Client: How does a binder cover a site where greasy side chains, acids and bases lie close together? My target is a ribosomal-protein-alanine N-acetyltransferase from unclassified Acidobacteriota.

Target sequence: MTAPPEVAIRAGGSEDLAALVRLEGLAFTPPWNSAQLASYLALPTSRTWLLSGGTPSRTLAYALFQVVAGEAELLRVGCDPGHRRRGLGRRLLAEALETLAAAGAERCFLDVAAGNHAALALYRSLGFRETGRRPGYYPSGETALLFTRESRTAR

Starting minibinder: MKFKKLTEEEKEEIKKLPLEERRKMVRELLREVIEIIAKEDPKEKPEEIKEKLSLVVAILDKEVKEELKQ

The predicted pose of the binder on its target:
């Protein structure tokens, strides 16, 4: 009879749409709307990860990926700004990335703004490294850095 | 607009490319799908998303068929 862990991490799906809409509205301005999230969730390539916690339990963080043919791309990661749990996004991503690698993902890619130093530090702590650049990628003219994480041999 | 339907000859030529080159093409197609979702009305372009996913299957044949089954 052990109390449940403070947080739980799991793969998600279309049944989680309402939770994603709520958290997206808290985490981003502007948020993806319900139709956009539903369209992403309907893709056969979509992989969603959720972190839940609190009493009553609710979604506090999520990550959206696309996975095809041994490659993953991290598309979006959002965290509830009202929760000051250190490292919720990092904990979620670490578990998601390990699970995807165990399922056959040879590498994971992402794009990140060169000026987003907090995100750069986060991704580097997870084993991502810069493997490319897209100058002028954003409308602002800012450079996007391509970050890649190679899977470690599990055997 | 980058991709329209490919001819069967074009599909055959793409399948001859190294896997890394084919993966690059797929990454661009999938990025286009996400841009439709994120920046356009997905209900206005459901056939465009479906067509791009069909191209992913054509480019990565055996590698993706199990992952894209409905």
């Amino acid at each position: 009879m052990t109390a449940p862990p403070e947080v739980a991490i799991r793969a998600g799906g279309s049944e989680d749409l309402a939770a994603l809409v709520r958290l997206e509205g808290l985490a981003f301005t502007p948020p993806w709307n319900s139709a956009q999230l539903a369209s992403y969730l309907a893709l056969p390539t979509s992989r969603t990860w959720l972190l839940s916690g609190g009493t009553p339990s609710r979604t506090l963080a999520y990550a959206l990926f696309q996975v095809v043919a041994g490659e993953a791309e991290l598309l979006r990661v959002g965290c509830d700004p009202g929760h000051r749990r250190r490292g919720l996004g990092r904990r979620l991503l670490a578990e998601a990335l390990e699970t995807l690698a165990a399922a056959g993902a040879e590498r994971c890619f992402l794009d990140v703004a060169a000026g987003n130093h907090a995100a750069l530090a986060l991704y580097r702590s997870l084993g991502f490294r810069e493997t490319g650049r897209r100058p002028g990628y954003y409308p602002s003219g800012e450079t996007a850095l391509l970050f890649t994480r190679e899977s470690r041999t599990a055997r | 607009m980058k991709f329209k339907k490919l001819t069967e000859e074009e599909k055959e030529e793409i399948k001859k490319l190294p896997l890394e080159e084919r993966r690059k093409m797929v990454r661009e197609l999938l990025r286009e799908v996400i841009e439709i979702i994120a920046k356009e009305d997905p209900k206005e372009k459901p056939e465009e998303i479906k067509e791009k996913l069909s191209l992913v299957v054509a480019i990565l044949d055996k590698e993706v068929k199990e992952e894209l089954k409905q």

Consultant: It has to match each patch in shape and charge. The target offers nonpolar Trp32, Leu43, Val68 and Leu75, acidic Glu71, Glu73 and Glu106, and basic Arg107 and Arg134. The binder meets them mainly with its second helix, helped by its third. All structures and binding changes here are computed from modelled interfaces, not measured. Each trial makes replacements in the reference, the best binder so far.

Client: What happens with V33M and I34L?

Consultant: The pair is predicted to weaken binding. Met33 still meets target Leu43, and Leu34 still meets target Gln66 and Leu75, but binder Leu30 loses its backbone hydrogen bond to that glutamine. Both replacements stay nonpolar, so shape may be the problem.

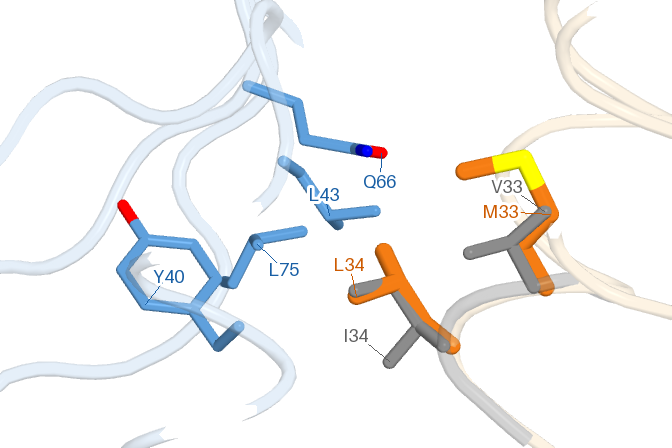
I34L and V33M near target Leu43, Gln66 and Leu75, with old side chains gray, new ones orange and target residues blue. Throughout, dashed lines are the polar contacts of just the one model drawn; a bond that most other predictions lack is treated as absent in the text.

Client: And R23F, R31F and I37L?

Consultant: The calculation strongly disfavors them and finds no reliable placement for the binder. Arg23 formed a salt bridge with target Glu106, and Arg31 with target Glu73 and Asp111. Phenylalanine cannot do that, though the change at 37 may also contribute.

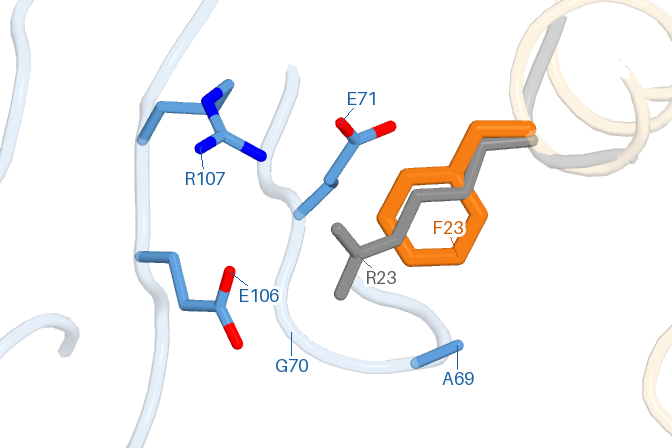
R23F near target Ala69, Glu71 and Glu106, with the variant laid onto the earlier pose.

Client: What about I37N with E67M?

Consultant: They are predicted to be very harmful, again leaving the binding geometry uncertain. Ile37 nestled among target Trp32, Gln36, Ser39, Tyr40 and Leu43, where small, polar asparagine probably fits poorly. Glu67, which hydrogen-bonded to the backbone of target Ala69, changes too.

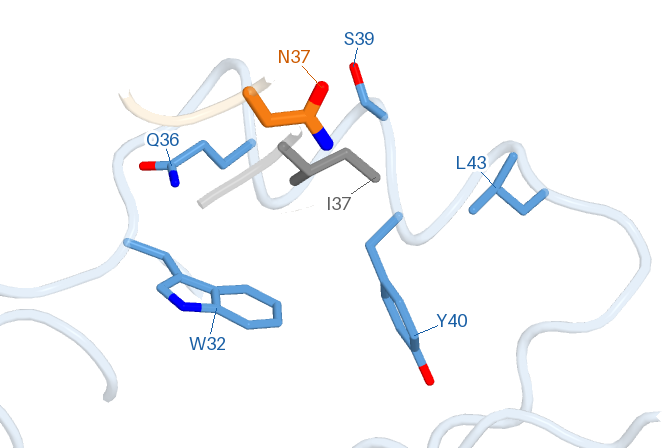
I37N among target Trp32, Gln36, Ser39, Tyr40 and Leu43.

Client: How do E28G, P42V and P46L fare?

Consultant: Predicted binding falls sharply. Gly28 gives up a salt bridge with target Arg134, Val42 keeps proline's contact with target Ser39, and position 46 stays off the interface. Removing prolines and putting glycine in a helix could disturb the binder's shape.

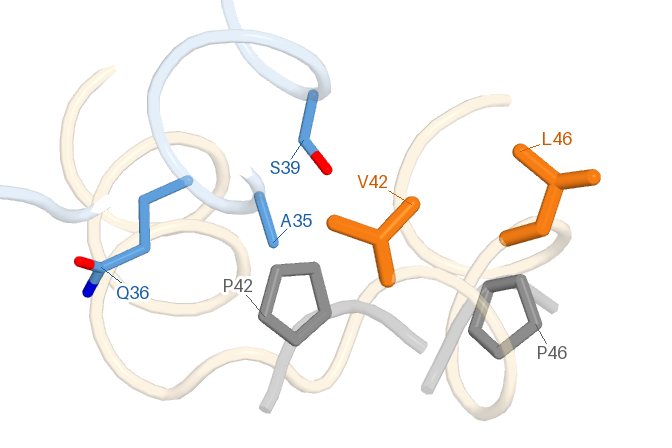
P42V and P46L with target Ala35, Gln36 and Ser39.

Client: Suppose we make I37L, V56I and E63L.

Consultant: That is predicted to weaken binding greatly, with no dependable pose. Val56 and Glu63 only grazed the target, whereas Ile37 was well surrounded. Leucine branches differently, which makes it the suspect.

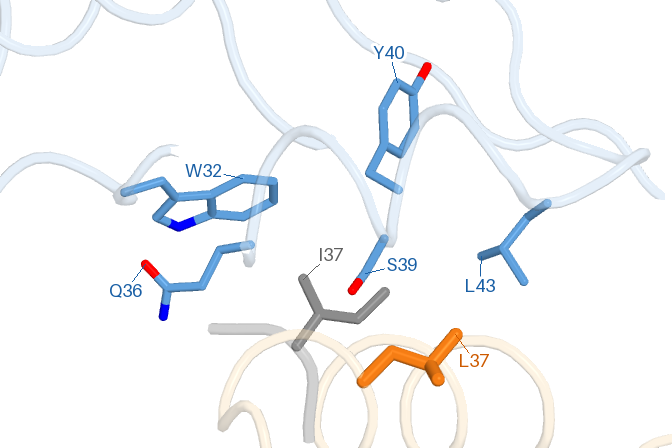
I37L among target Trp32, Gln36, Ser39, Tyr40 and Leu43.

Client: What do R27N, V64L and E67G do?

Consultant: The calculation disfavors them. Asn27 stays against target Phe109 but trades a salt bridge with target Glu71 for a hydrogen bond. In the third helix, positions 64 and 67 both let go of target Val68 and Ala69.

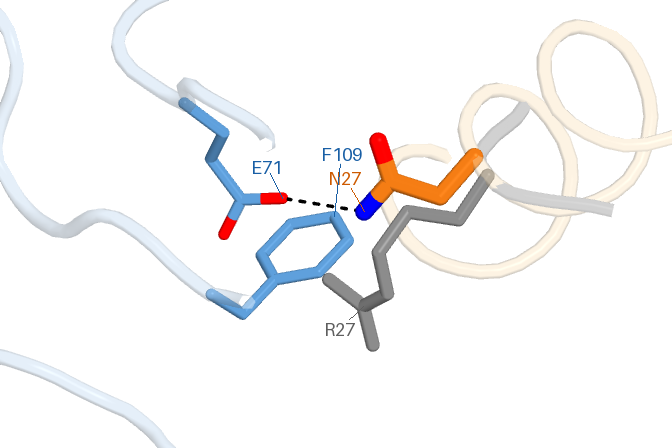
R27N beside target Glu71 and Phe109.

Client: And E40P, P46D and S54A?

Consultant: These are predicted to be helpful, and all enter the reference. Position 40 brushes target Gln36 before and after, and the others make no lasting contact, so contacts do not explain the gain. Proline may stiffen the loop, and alanine suits a helix.

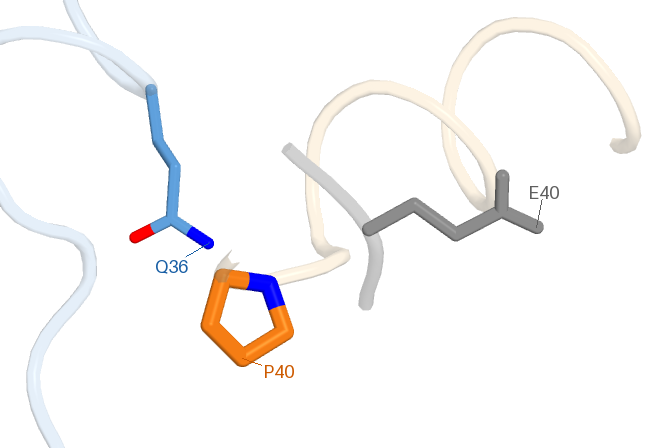
E40P near target Gln36, with the old binder laid onto the new pose.

Client: How about P40S, I49V and E67M?

Consultant: Together they are predicted to be harmful. Met67 rests against target Val68 and Ala69 but lacks glutamate's hydrogen bond to the Ala69 backbone, a possible cause. Positions 40 and 49 remain marginal contacts.

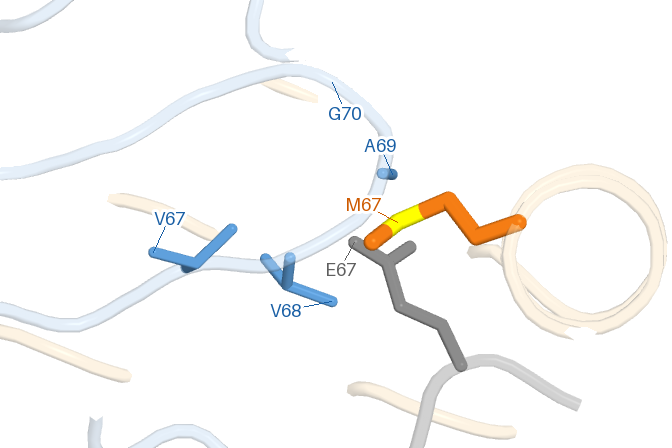
E67M near target Val68 and Ala69, with the old binder laid onto the new pose.

Client: What comes of P42V, E48K and K65M?

Consultant: They are predicted to be harmless, without a gain, so the reference stands. None of these positions holds the target before or after. Binder Val64 and Glu67 slip off target Val68 at no apparent cost.

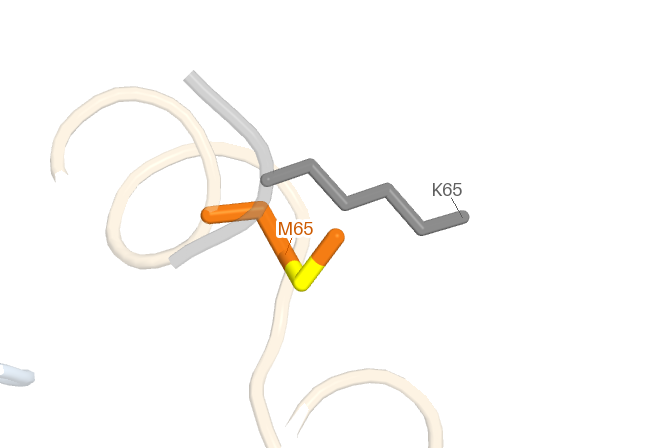
K65M, with no target residue close enough to draw.

Client: And V26L with I37E?

Consultant: The pair is strongly disfavored by the calculation. Leu26 sits more fully against target Val68, but Glu37 loses isoleucine's contacts with target Trp32, Tyr40 and Leu43, and the binder shifts. Every variant changing Ile37 has fared badly, suggesting that its shape and greasiness both matter, although it never changes alone.

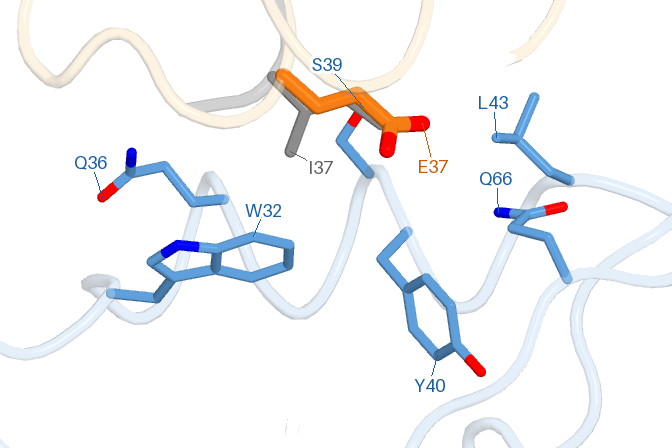
I37E near target Trp32, Tyr40 and Leu43.

Client: What about A38N and E67A?

Consultant: They are predicted to weaken binding. Asn38 keeps alanine's contacts and adds a hydrogen bond to target Trp32, while Ala67 loses hold of target Val68 and Ala69. An added hydrogen bond does not guarantee a net gain.

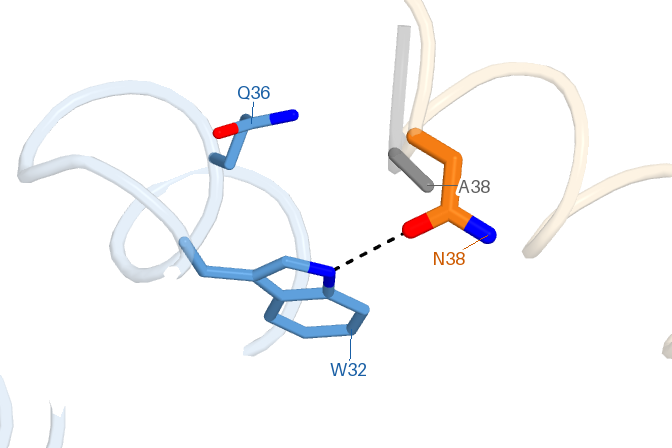
A38N beside target Trp32 and Gln36.

Client: How do R27K and E67D compare?

Consultant: The calculation finds them very harmful, although both preserve charge. Lys27 still meets target Phe109 but no longer pairs with target Glu71. Asp67 keeps the hydrogen bond to target Ala69 but leaves Val68. Reach and geometry seem to matter as well as charge.

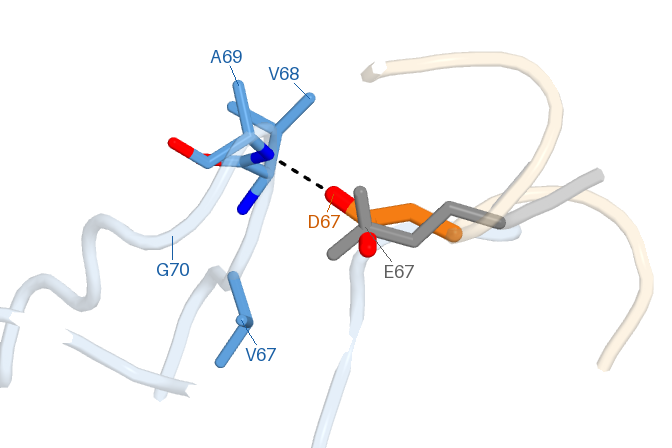
E67D near target Val68 and Ala69.

Client: And E28G, P40G and L55K?

Consultant: Predicted binding is essentially unchanged, and the reference stays. Gly40 still skims target Gln36, Lys55 remains off the interface, and binder Pro42 gains contact with target Gln36 and Ser39. The salt bridge from Glu28 to target Arg134 looks dispensable, so its loss alone probably does not explain the earlier E28G trial.

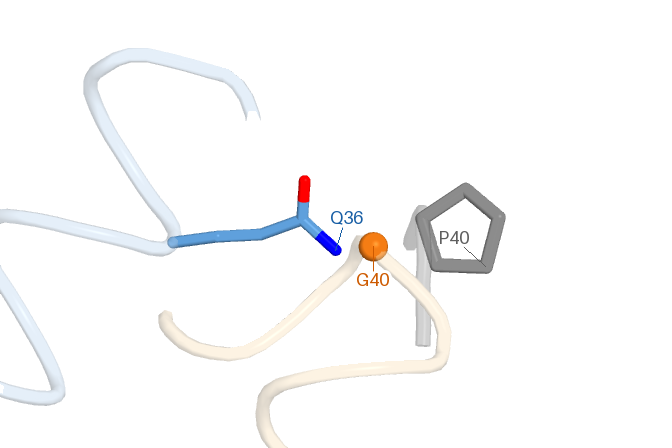
P40G near target Gln36.

Client: What happens with R22Q and K52Q?

Consultant: They are predicted to strengthen binding, and both join the reference. Neither position steadily contacts the target, so the effect is presumably indirect. Binder Arg23 settles against target Ala69, and binder Val26 and Asp61 against target Val68, while some contacts with target Trp32, Tyr40 and Gln66 lapse.

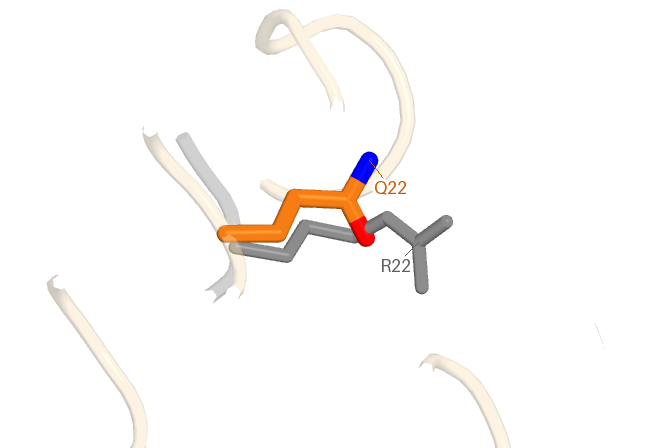
R22Q, with no target residue close enough to draw.

Client: How about D41E and K65M?

Consultant: The calculation is indifferent, so neither is kept. Glu41 stays clear of the target. Met65 lies against target Ala69 and Gly70, which lysine only grazed, but the extra contact brings no net benefit.

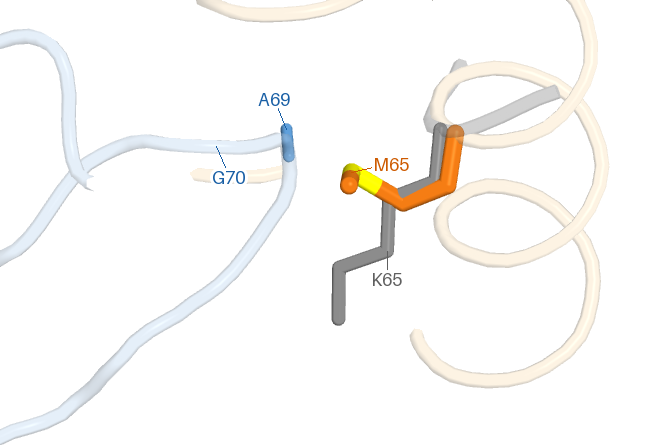
K65M beside target Ala69 and Gly70.

Client: And M25A, D41E and V56I?

Consultant: These are predicted to be harmless but no improvement, leaving the reference as it is. None engages the target, before or after. Tolerance of V56I here adds to the suspicion of I37L in their shared trial.

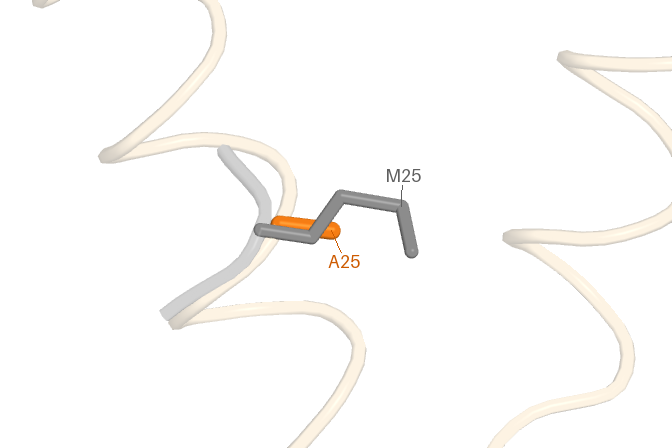
M25A, with no target residue close enough to draw.

Client: What do I34V and V64N do?

Consultant: They are predicted to weaken binding severely. Val34 keeps target Leu75 but exchanges Gln66 for Trp32, and polar Asn64 stays against target Ala69. The binder shifts, and its Arg23 loses the hydrogen bond to the Ala69 backbone. Variants with leucine or valine at 34 both lose ground, hinting that isoleucine fits best, though neither isolates it.

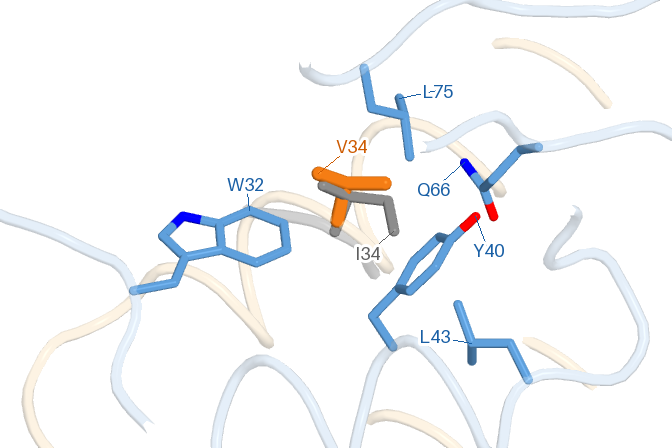
I34V near target Trp32, Gln66 and Leu75.

Client: Which design comes out best?

Consultant: The one carrying R22Q, E40P, P46D, K52Q and S54A. It is predicted to bind far better than the start, with a confidently modelled interface.

Final sequence: MKFKKLTEEEKEEIKKLPLEEQRKMVRELLREVIEIIAKPDPKEKDEEIKEQLALVVAILDKEVKEELKQ

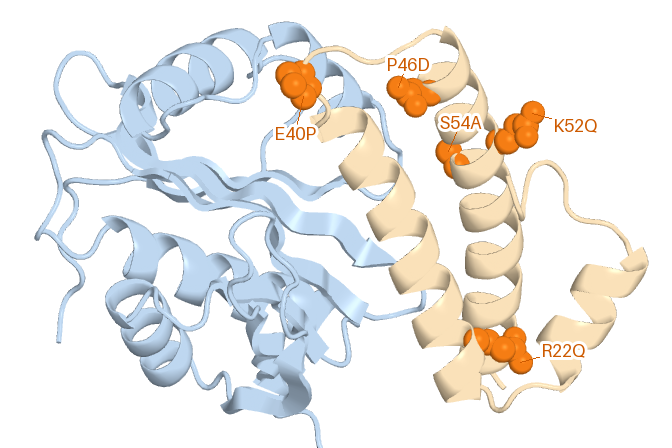
The final complex, target pale blue and binder pale orange, with side chains that differ from the start as orange spheres.

Client: So what does this target want?

Consultant: The predictions favor a nonpolar stripe on the binder's second helix: Val26 and Leu30 against target Val68, Val33 against Leu43, Ile34 against Gln66 and Leu75, Ile37 against Gln36, Ser39 and Leu43, and Ala38 against Trp32. Beside it they favor arginines at 23, 27 and 31, pairing with target Glu71, Glu73 and Glu106. In the third helix, binder Asp61 and Val64 hold the target around Val68 and Ala69.

The gains come from outside these anchors, and grouped replacements leave individual effects uncertain. Still, the predictions argue against replacing Ile34, Ile37 or those arginines, even with close relatives. Binder Glu67 also merits caution: it is not among the final contacts, but every variant that changes it is disfavored.